# A minibinder at the strand edge of ribonuclease P protein component 1

Target, ribonuclease P protein component 1 from the DPANN group: MKHKLSDVLKHEFVGREIEIISCTNPSLVGKKGVVVDETKNTFTIDEKGTFKKVLKSHIIFRTKFQGKVLEIDGKELVFRPEDRIKRR

Starting binder, an 80-residue minibinder: PEEEVFNFEHFVITVIRDRNWVEIVIRRRGSERQFIFPISAPRSLVDILLIEERDGRVFIEVIIEGELFTLILDRNLREQ

Structure prediction before any mutation:
Amino acid sequence: MKHKLSDVLKHEFVGREIEIISCTNPSLVGKKGVVVDETKNTFTIDEKGTFKKVLKSHIIFRTKFQGKVLEIDGKELVFRPEDRIKRR
Amino acid sequence: PEEEVFNFEHFVITVIRDRNWVEIVIRRRGSERQFIFPISAPRSLVDILLIEERDGRVFIEVIIEGELFTLILDRNLREQ
Repeated sequence: MKHKLSDVLKHEFVGREIEIISCTNPSLVGKKGVVVDETKNTFTIDEKGTFKKVLKSHIIFRTKFQGKVLEIDGKELVFRPEDRIKRR
Repeated sequence: PEEEVFNFEHFVITVIRDRNWVEIVIRRRGSERQFIFPISAPRSLVDILLIEERDGRVFIEVIIEGELFTLILDRNLREQ
């Protein structure tokens, strides 16, 4: 089966822990959680039983992927998961 | 920051407004669990249109920087 990049990216975030490293809302900086849902504009993370819905465009976050630490500007991910498949 | 509390039968919803951010905290009565919607935009660009409990669920509509966001939570704080 051939995975499309956007399908892999969607699955790669749901179930992954992220750490918010930059945000104008000071309560979020340093928070970590496992992504439990993703929409076009948002992640929902589970931090020790507390759910946080965060706008992707408002954060820079850190995650671990294949043993590597990545810092990602959430503005890069402001597309519906299925729209990442259908990029022109 | 300015705080406003909305009391419902099963949920308590707190809206906290700073000049530079807004935070919506939803908790079920009798539980330590929370759902938090932290909005990192100036409060002048955040317009909460609806906060309601109906049939044991929470309904929130908010415009953030001109875009509408709808949040529907079930009794377990799971987004619908």

The site centered on an exposed target strand running from Thr50 to Leu55. The binder's fourth strand paired with it, with binder Gln34 and Ile36 making backbone hydrogen bonds to target Phe51 and Lys53. On one flank lay target Thr24 to Leu28 and His58, and on the other target Asp37, Asn41, Thr42 and Thr44.

All structures and binding effects described here were computed, and none has been checked by experiment. Each mutant was made from, and compared with, the best design at that point, called the parent.

## The paired strand and the surface around target Leu55

The first mutant combined two binder substitutions, proline 38 to arginine and isoleucine 64 to leucine. Its predicted binding trailed that of the parent by a wide margin. In the parent, binder Pro38 on the fourth strand had rested against target Leu28 and Val54, and binder Ile64 on the sixth had touched target Leu55. The mutant could not be placed reliably on the target, so its contacts were unknown. A long, positive arginine may have fitted poorly beside a lysine-rich target strand, but the leucine could also have contributed. Neither was kept.

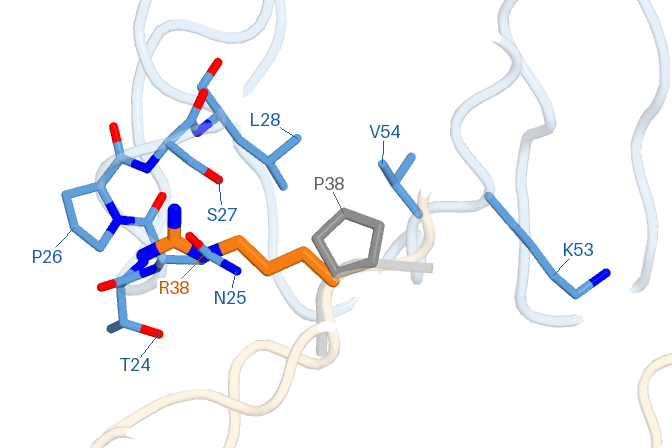
Proline 38 to arginine, overlaid on the parent's pose near target Asn25, Leu28, Lys53 and Val54, with the old side chain gray, the new one orange and target residues blue. The close-ups each come from a single predicted structure, whose polar contacts are dashed; the description keeps to bonds found in a majority of the models.

Carrying proline 38 to aspartate alone, the binder was predicted to bind far better than the parent. Binder Asp38 still lay against target Leu28, gave up Val54, and formed a backbone hydrogen bond with target Lys53. Proline has no amide hydrogen to donate, so replacing it probably let the strand pairing extend, with a short, negative side chain that suited the surroundings. The gain came although binder Trp21, Glu23 and Ile36 lost contacts with target Pro26, Ser27 and Lys52, respectively. This mutant became the parent.

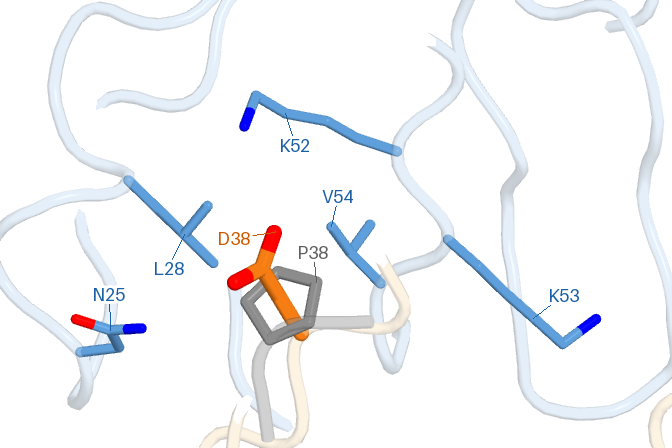
Proline 38 to aspartate, with target Asn25, Leu28, Lys52, Lys53 and Val54.

## The flank around target Asn41 and Lys53

With phenylalanine 69 to tryptophan on its seventh strand, the binder was expected to hold the target about as tightly as the parent did. Both rings lay against target Asn41, Thr42 and Leu55, so the larger one found no new partner. Meanwhile binder Phe35 left target Thr44, binder Ile64 left target Leu55, and binder Glu67 lost its hydrogen bond to target Asn41. The extra bulk seemed to be accommodated without benefit, and Phe69 stayed.

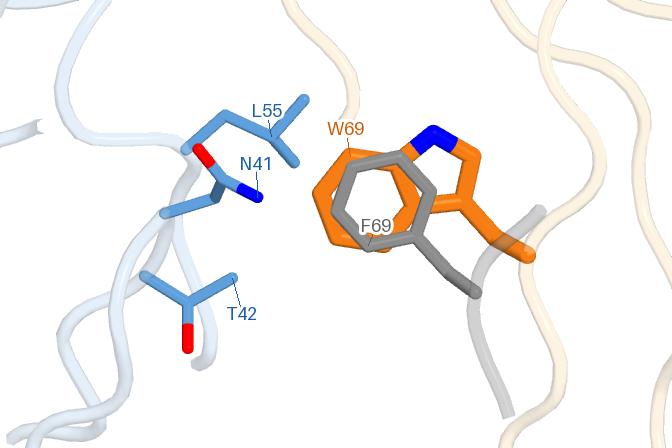
Phenylalanine 69 to tryptophan, with target Asn41, Thr42 and Leu55.

When glutamate 67 to aspartate was introduced on the same binder strand, predicted binding held steady. The glutamate had hydrogen-bonded to target Asn41, whereas aspartate, one carbon shorter, made no lasting contact. That bond evidently contributed little, perhaps because water can serve an exposed polar group equally well. The parent was unchanged.

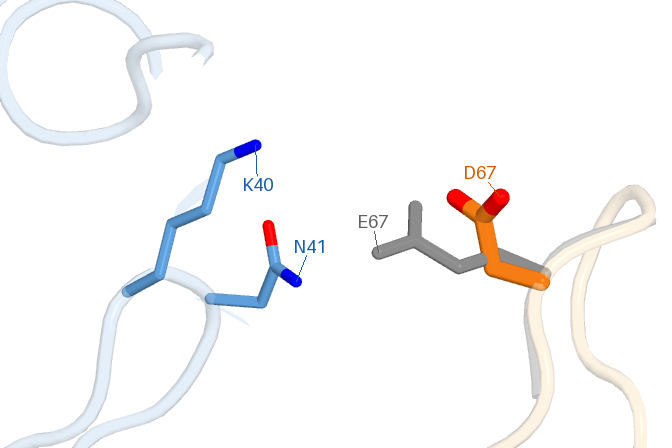
Glutamate 67 to aspartate, with target Lys40 and Asn41.

The phenylalanine 37 to aspartate mutant was set against the parent, and its computed binding was far inferior. On the binder's pairing strand, Phe37 had lain against target Lys53, whose long hydrocarbon stem can pack against a ring. The aspartate still touched Lys53 and formed a salt bridge with target Arg88. Binder Ile64 and Phe69 also met Arg88, and binder Glu79 paired with target Arg87.

At the same time, binder Ile64, Glu65 and Glu67 lost their contacts with target Leu55, His58 and Asn41, respectively. The new contacts with the target's tail apparently could not make up for removing a large nonpolar group from the middle of the interface. Phe37 was retained.

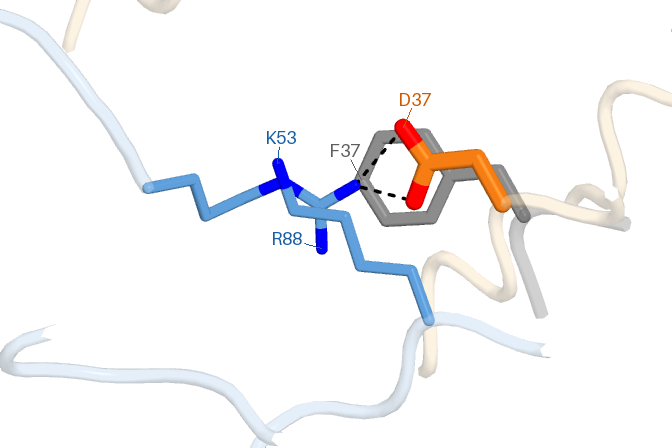
Phenylalanine 37 to aspartate, with target Lys53 and Arg88.

## Binder loops facing target Asn25, Phe51 and His58

Predicted binding by the tryptophan 21 to serine mutant fell below that of the parent. From a binder loop, the broad indole had covered target Asn25, which the serine only grazed. Binder Ser40 picked up a contact with Asn25, but this probably replaced little of the lost surface. The tryptophan was kept.

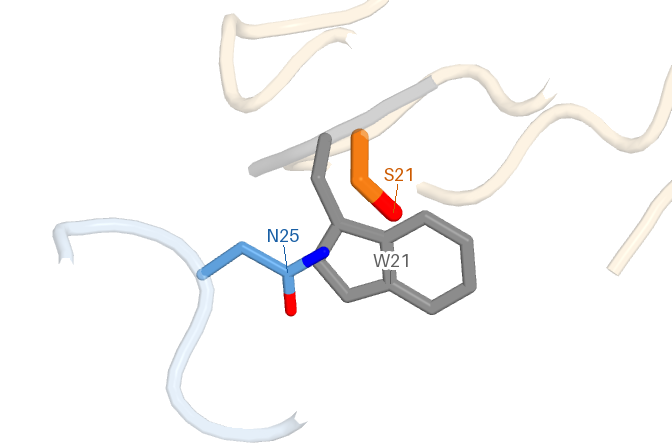
Tryptophan 21 to serine, with target Asn25.

Carrying leucine 77 to phenylalanine, the binder was modeled to bind much like the parent. Either side chain reached from this binder loop to target Phe51, but with the phenylalanine present, binder Arg78 no longer did. One contact may simply have been traded for another, with no advantage from bringing two aromatic rings together. Leu77 remained.

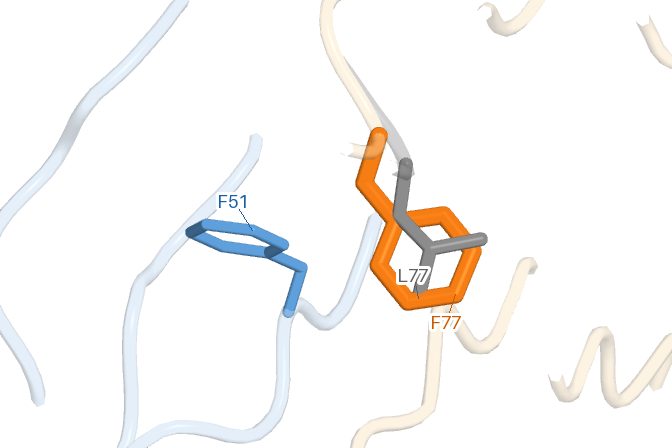
Leucine 77 to phenylalanine, with target Phe51.

The glutamate 65 to phenylalanine mutant was expected to bind more weakly than the parent. In this binder loop, a hydrogen bond to target His58 gave way to packing against the same histidine. A bulky nonpolar ring may have been a poor fit at this polar edge, although the contacts did not separate that cost from the loss of the bond or the charge. The substitution was dropped.

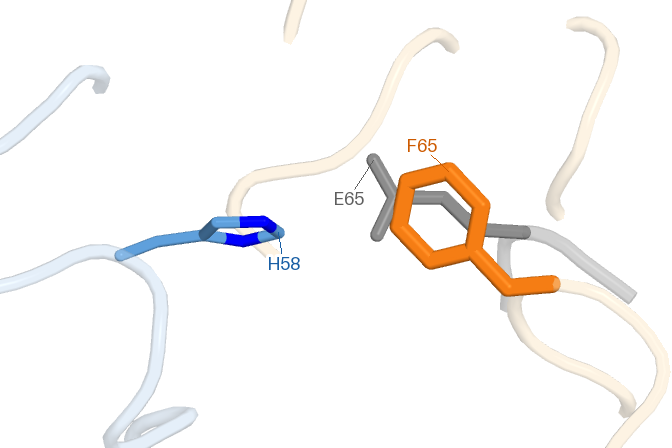
Glutamate 65 to phenylalanine, with target His58.

## The binder loops at positions 18 to 21 and 40 to 41

When arginine 19 to glutamate was introduced into the binder, predicted binding improved. Neither residue made a lasting contact with the target, so the contacts did not explain the result. Because the target is rich in lysine and arginine, reversing a positive charge may have helped at longer range. This mutant became the parent.

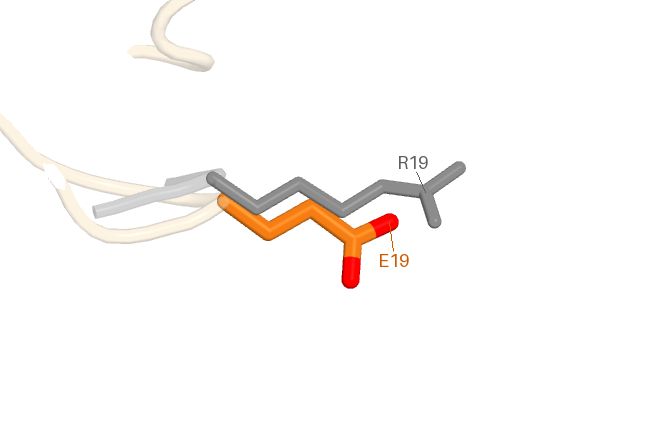
Arginine 19 to glutamate, with no target residue near enough to be drawn.

A mutant with both aspartate 18 to glutamate and alanine 41 to isoleucine was compared with this parent, and its computed binding proved superior. Binder position 18 stayed clear of the target and kept its charge. At binder position 41, alanine had only brushed target His58, whereas the larger isoleucine packed against it. Binder Trp21 regained target Pro26, binder Ile39 met target Leu55, and binder Leu71 met target Lys53.

In exchange, binder Ser40 and Glu65 lost hydrogen bonds to target Thr24 and His58, respectively, and binder Phe69 left target Thr42. Fuller nonpolar packing was a plausible explanation, but neither substitution was tried alone, so neither could be given the credit. Both passed into the new parent.

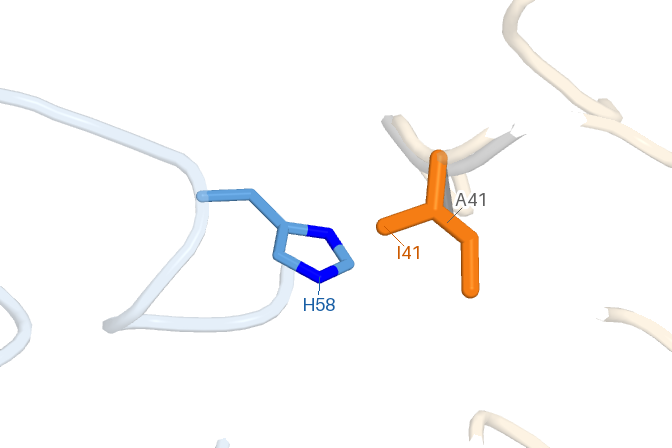
Alanine 41 to isoleucine, with target His58.

## Around target Asn25, His58 and Thr44

Predicted binding by the glutamate 23 to lysine mutant lagged far behind that of the parent. On the binder's third strand, Glu23 had hydrogen-bonded to target Asn25. The lysine found no stable partner, and binder Trp21 came away from target Pro26. Lysine cannot accept a hydrogen bond as a carboxylate does, and it brought positive charge toward an already basic target; both may have mattered. Glu23 stayed.

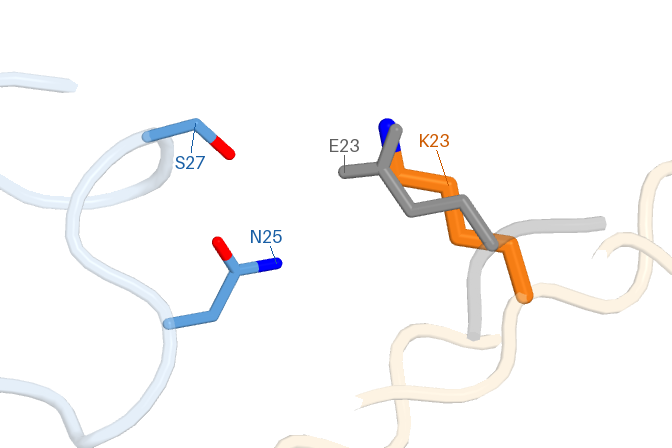
Glutamate 23 to lysine, with target Asn25 and Ser27.

Carrying glutamate 65 to alanine, the binder was predicted to match the parent. By this stage binder Glu65 only skimmed target His58, and the alanine made no lasting contact. Elsewhere, binder Arg33 gained a hydrogen bond to the backbone of target Gly49. The glutamate seemed dispensable here, although this could not explain the phenylalanine result, obtained while its bond to His58 was still present. The alanine was not adopted.

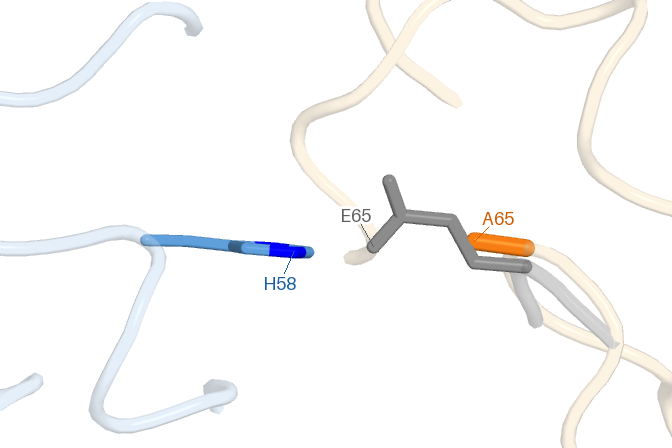
Glutamate 65 to alanine, with target His58.

With glutamate 23 to lysine and phenylalanine 35 to methionine together, the binder was expected to bind far more weakly than the parent. Binder position 23 again lost its bond to target Asn25. On the pairing strand, binder Met35 kept target Phe51 and Lys53 but missed Thr44, which the ring had reached. Hydrogen bonds from binder Asp38 to target Asn25 and from binder Glu67 to target Asn41 disappeared, while binder Arg33 formed a salt bridge with target Asp46.

The lysine alone had already caused a large predicted loss, so the methionine's own effect remained unclear. Neither substitution was carried forward.

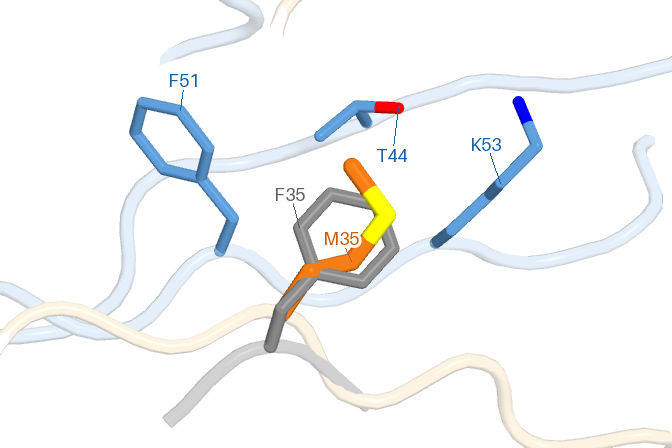
Phenylalanine 35 to methionine, with target Thr44, Phe51 and Lys53.

## The rim at target Thr24, Asp37 and Asn41

When asparagine 20 to leucine was introduced, predicted binding was essentially unchanged. In this binder loop, a glancing contact with target Thr24 became firmer packing. The small patch at the rim probably buried too little surface to matter, and Asn20 was kept.

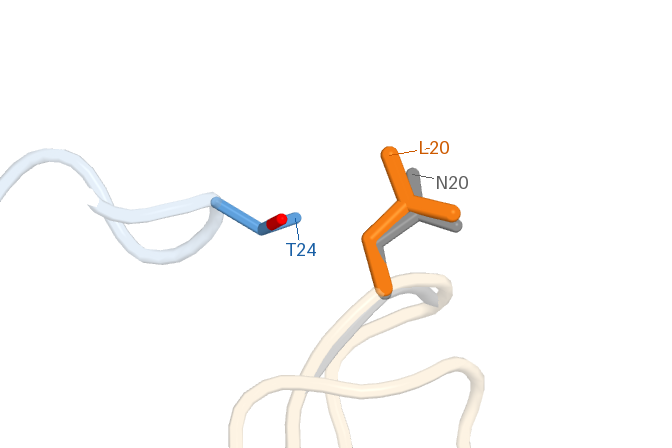
Asparagine 20 to leucine, with target Thr24.

The glutamate 79 to valine mutant was set against the parent, and its computed binding was about the same. Near the binder's C-terminus, Glu79 had formed a salt bridge with target Lys53 while sitting close to the like-charged target Asp37. Valine removed both interactions and rested against Asp37, so the lost attraction and repulsion may have canceled. Binder Arg33 also bonded to the backbone of target Gly49, and binder Phe69 regained target Thr42. The parent was retained.

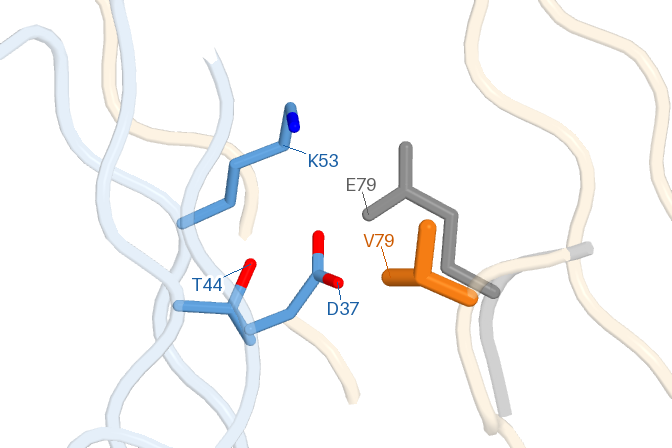
Glutamate 79 to valine, with target Asp37, Thr44 and Lys53.

Predicted binding by the glutamate 67 to lysine mutant resembled that of the parent. The binder's hydrogen bond to target Asn41 dwindled to a faint contact. As with aspartate at this position, losing that bond seemed to cost little, and here even a reversed charge was tolerated. Glu67 remained.

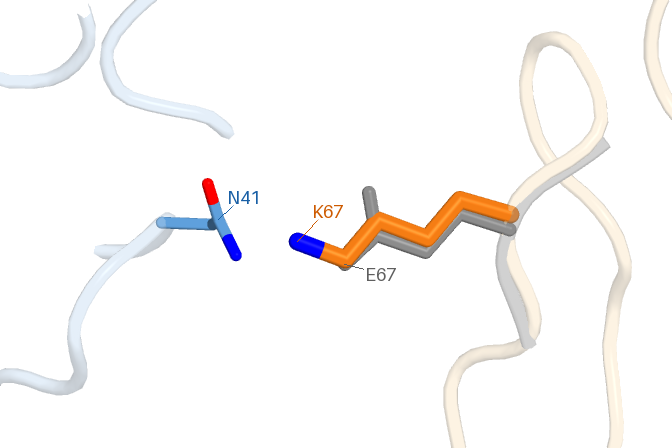
Glutamate 67 to lysine, with target Asn41.

## The resulting design and what the target favors

The best design carried aspartate 18 to glutamate, arginine 19 to glutamate, proline 38 to aspartate and alanine 41 to isoleucine. It was predicted to bind far better than the starting binder, with a confidently modeled interface.

Final binder: PEEEVFNFEHFVITVIREENWVEIVIRRRGSERQFIFDISIPRSLVDILLIEERDGRVFIEVIIEGELFTLILDRNLREQ

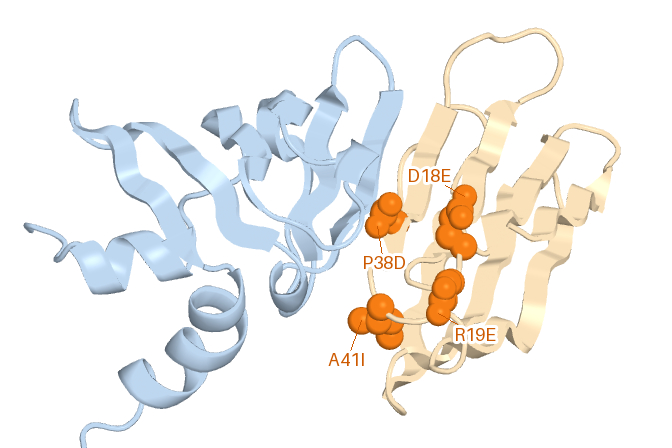
The final complex, with the target pale blue, the binder pale orange and the side chains that differ from the start as orange spheres.

The predictions favored a binder that paired its strand with target Phe51 and Lys53, through the backbones of binder Gln34, Ile36 and Asp38. At binder position 38 they preferred a short aspartate, free to donate a backbone hydrogen bond, over proline. Nonpolar side chains surrounded this pairing: binder Phe35 and Phe37 against target Lys53, binder Ile39, Ile64 and Phe69 against target Leu55, and binder Ile41 against target His58. The benefit of Ile41 was seen only together with Glu18.

Near target Asn25, the models favored a broad ring at binder position 21 and an acidic hydrogen-bond acceptor at 23. They also preferred glutamate to arginine at binder position 19, away from direct contact. Binder positions 20, 67, 77 and 79 tolerated the substitutions tried, as did an enlarged ring at 69. The changes to avoid, by these predictions, were aspartate in place of binder Phe37, serine at 21, lysine at 23, phenylalanine at 65, and the combination of arginine at 38 with leucine at 64.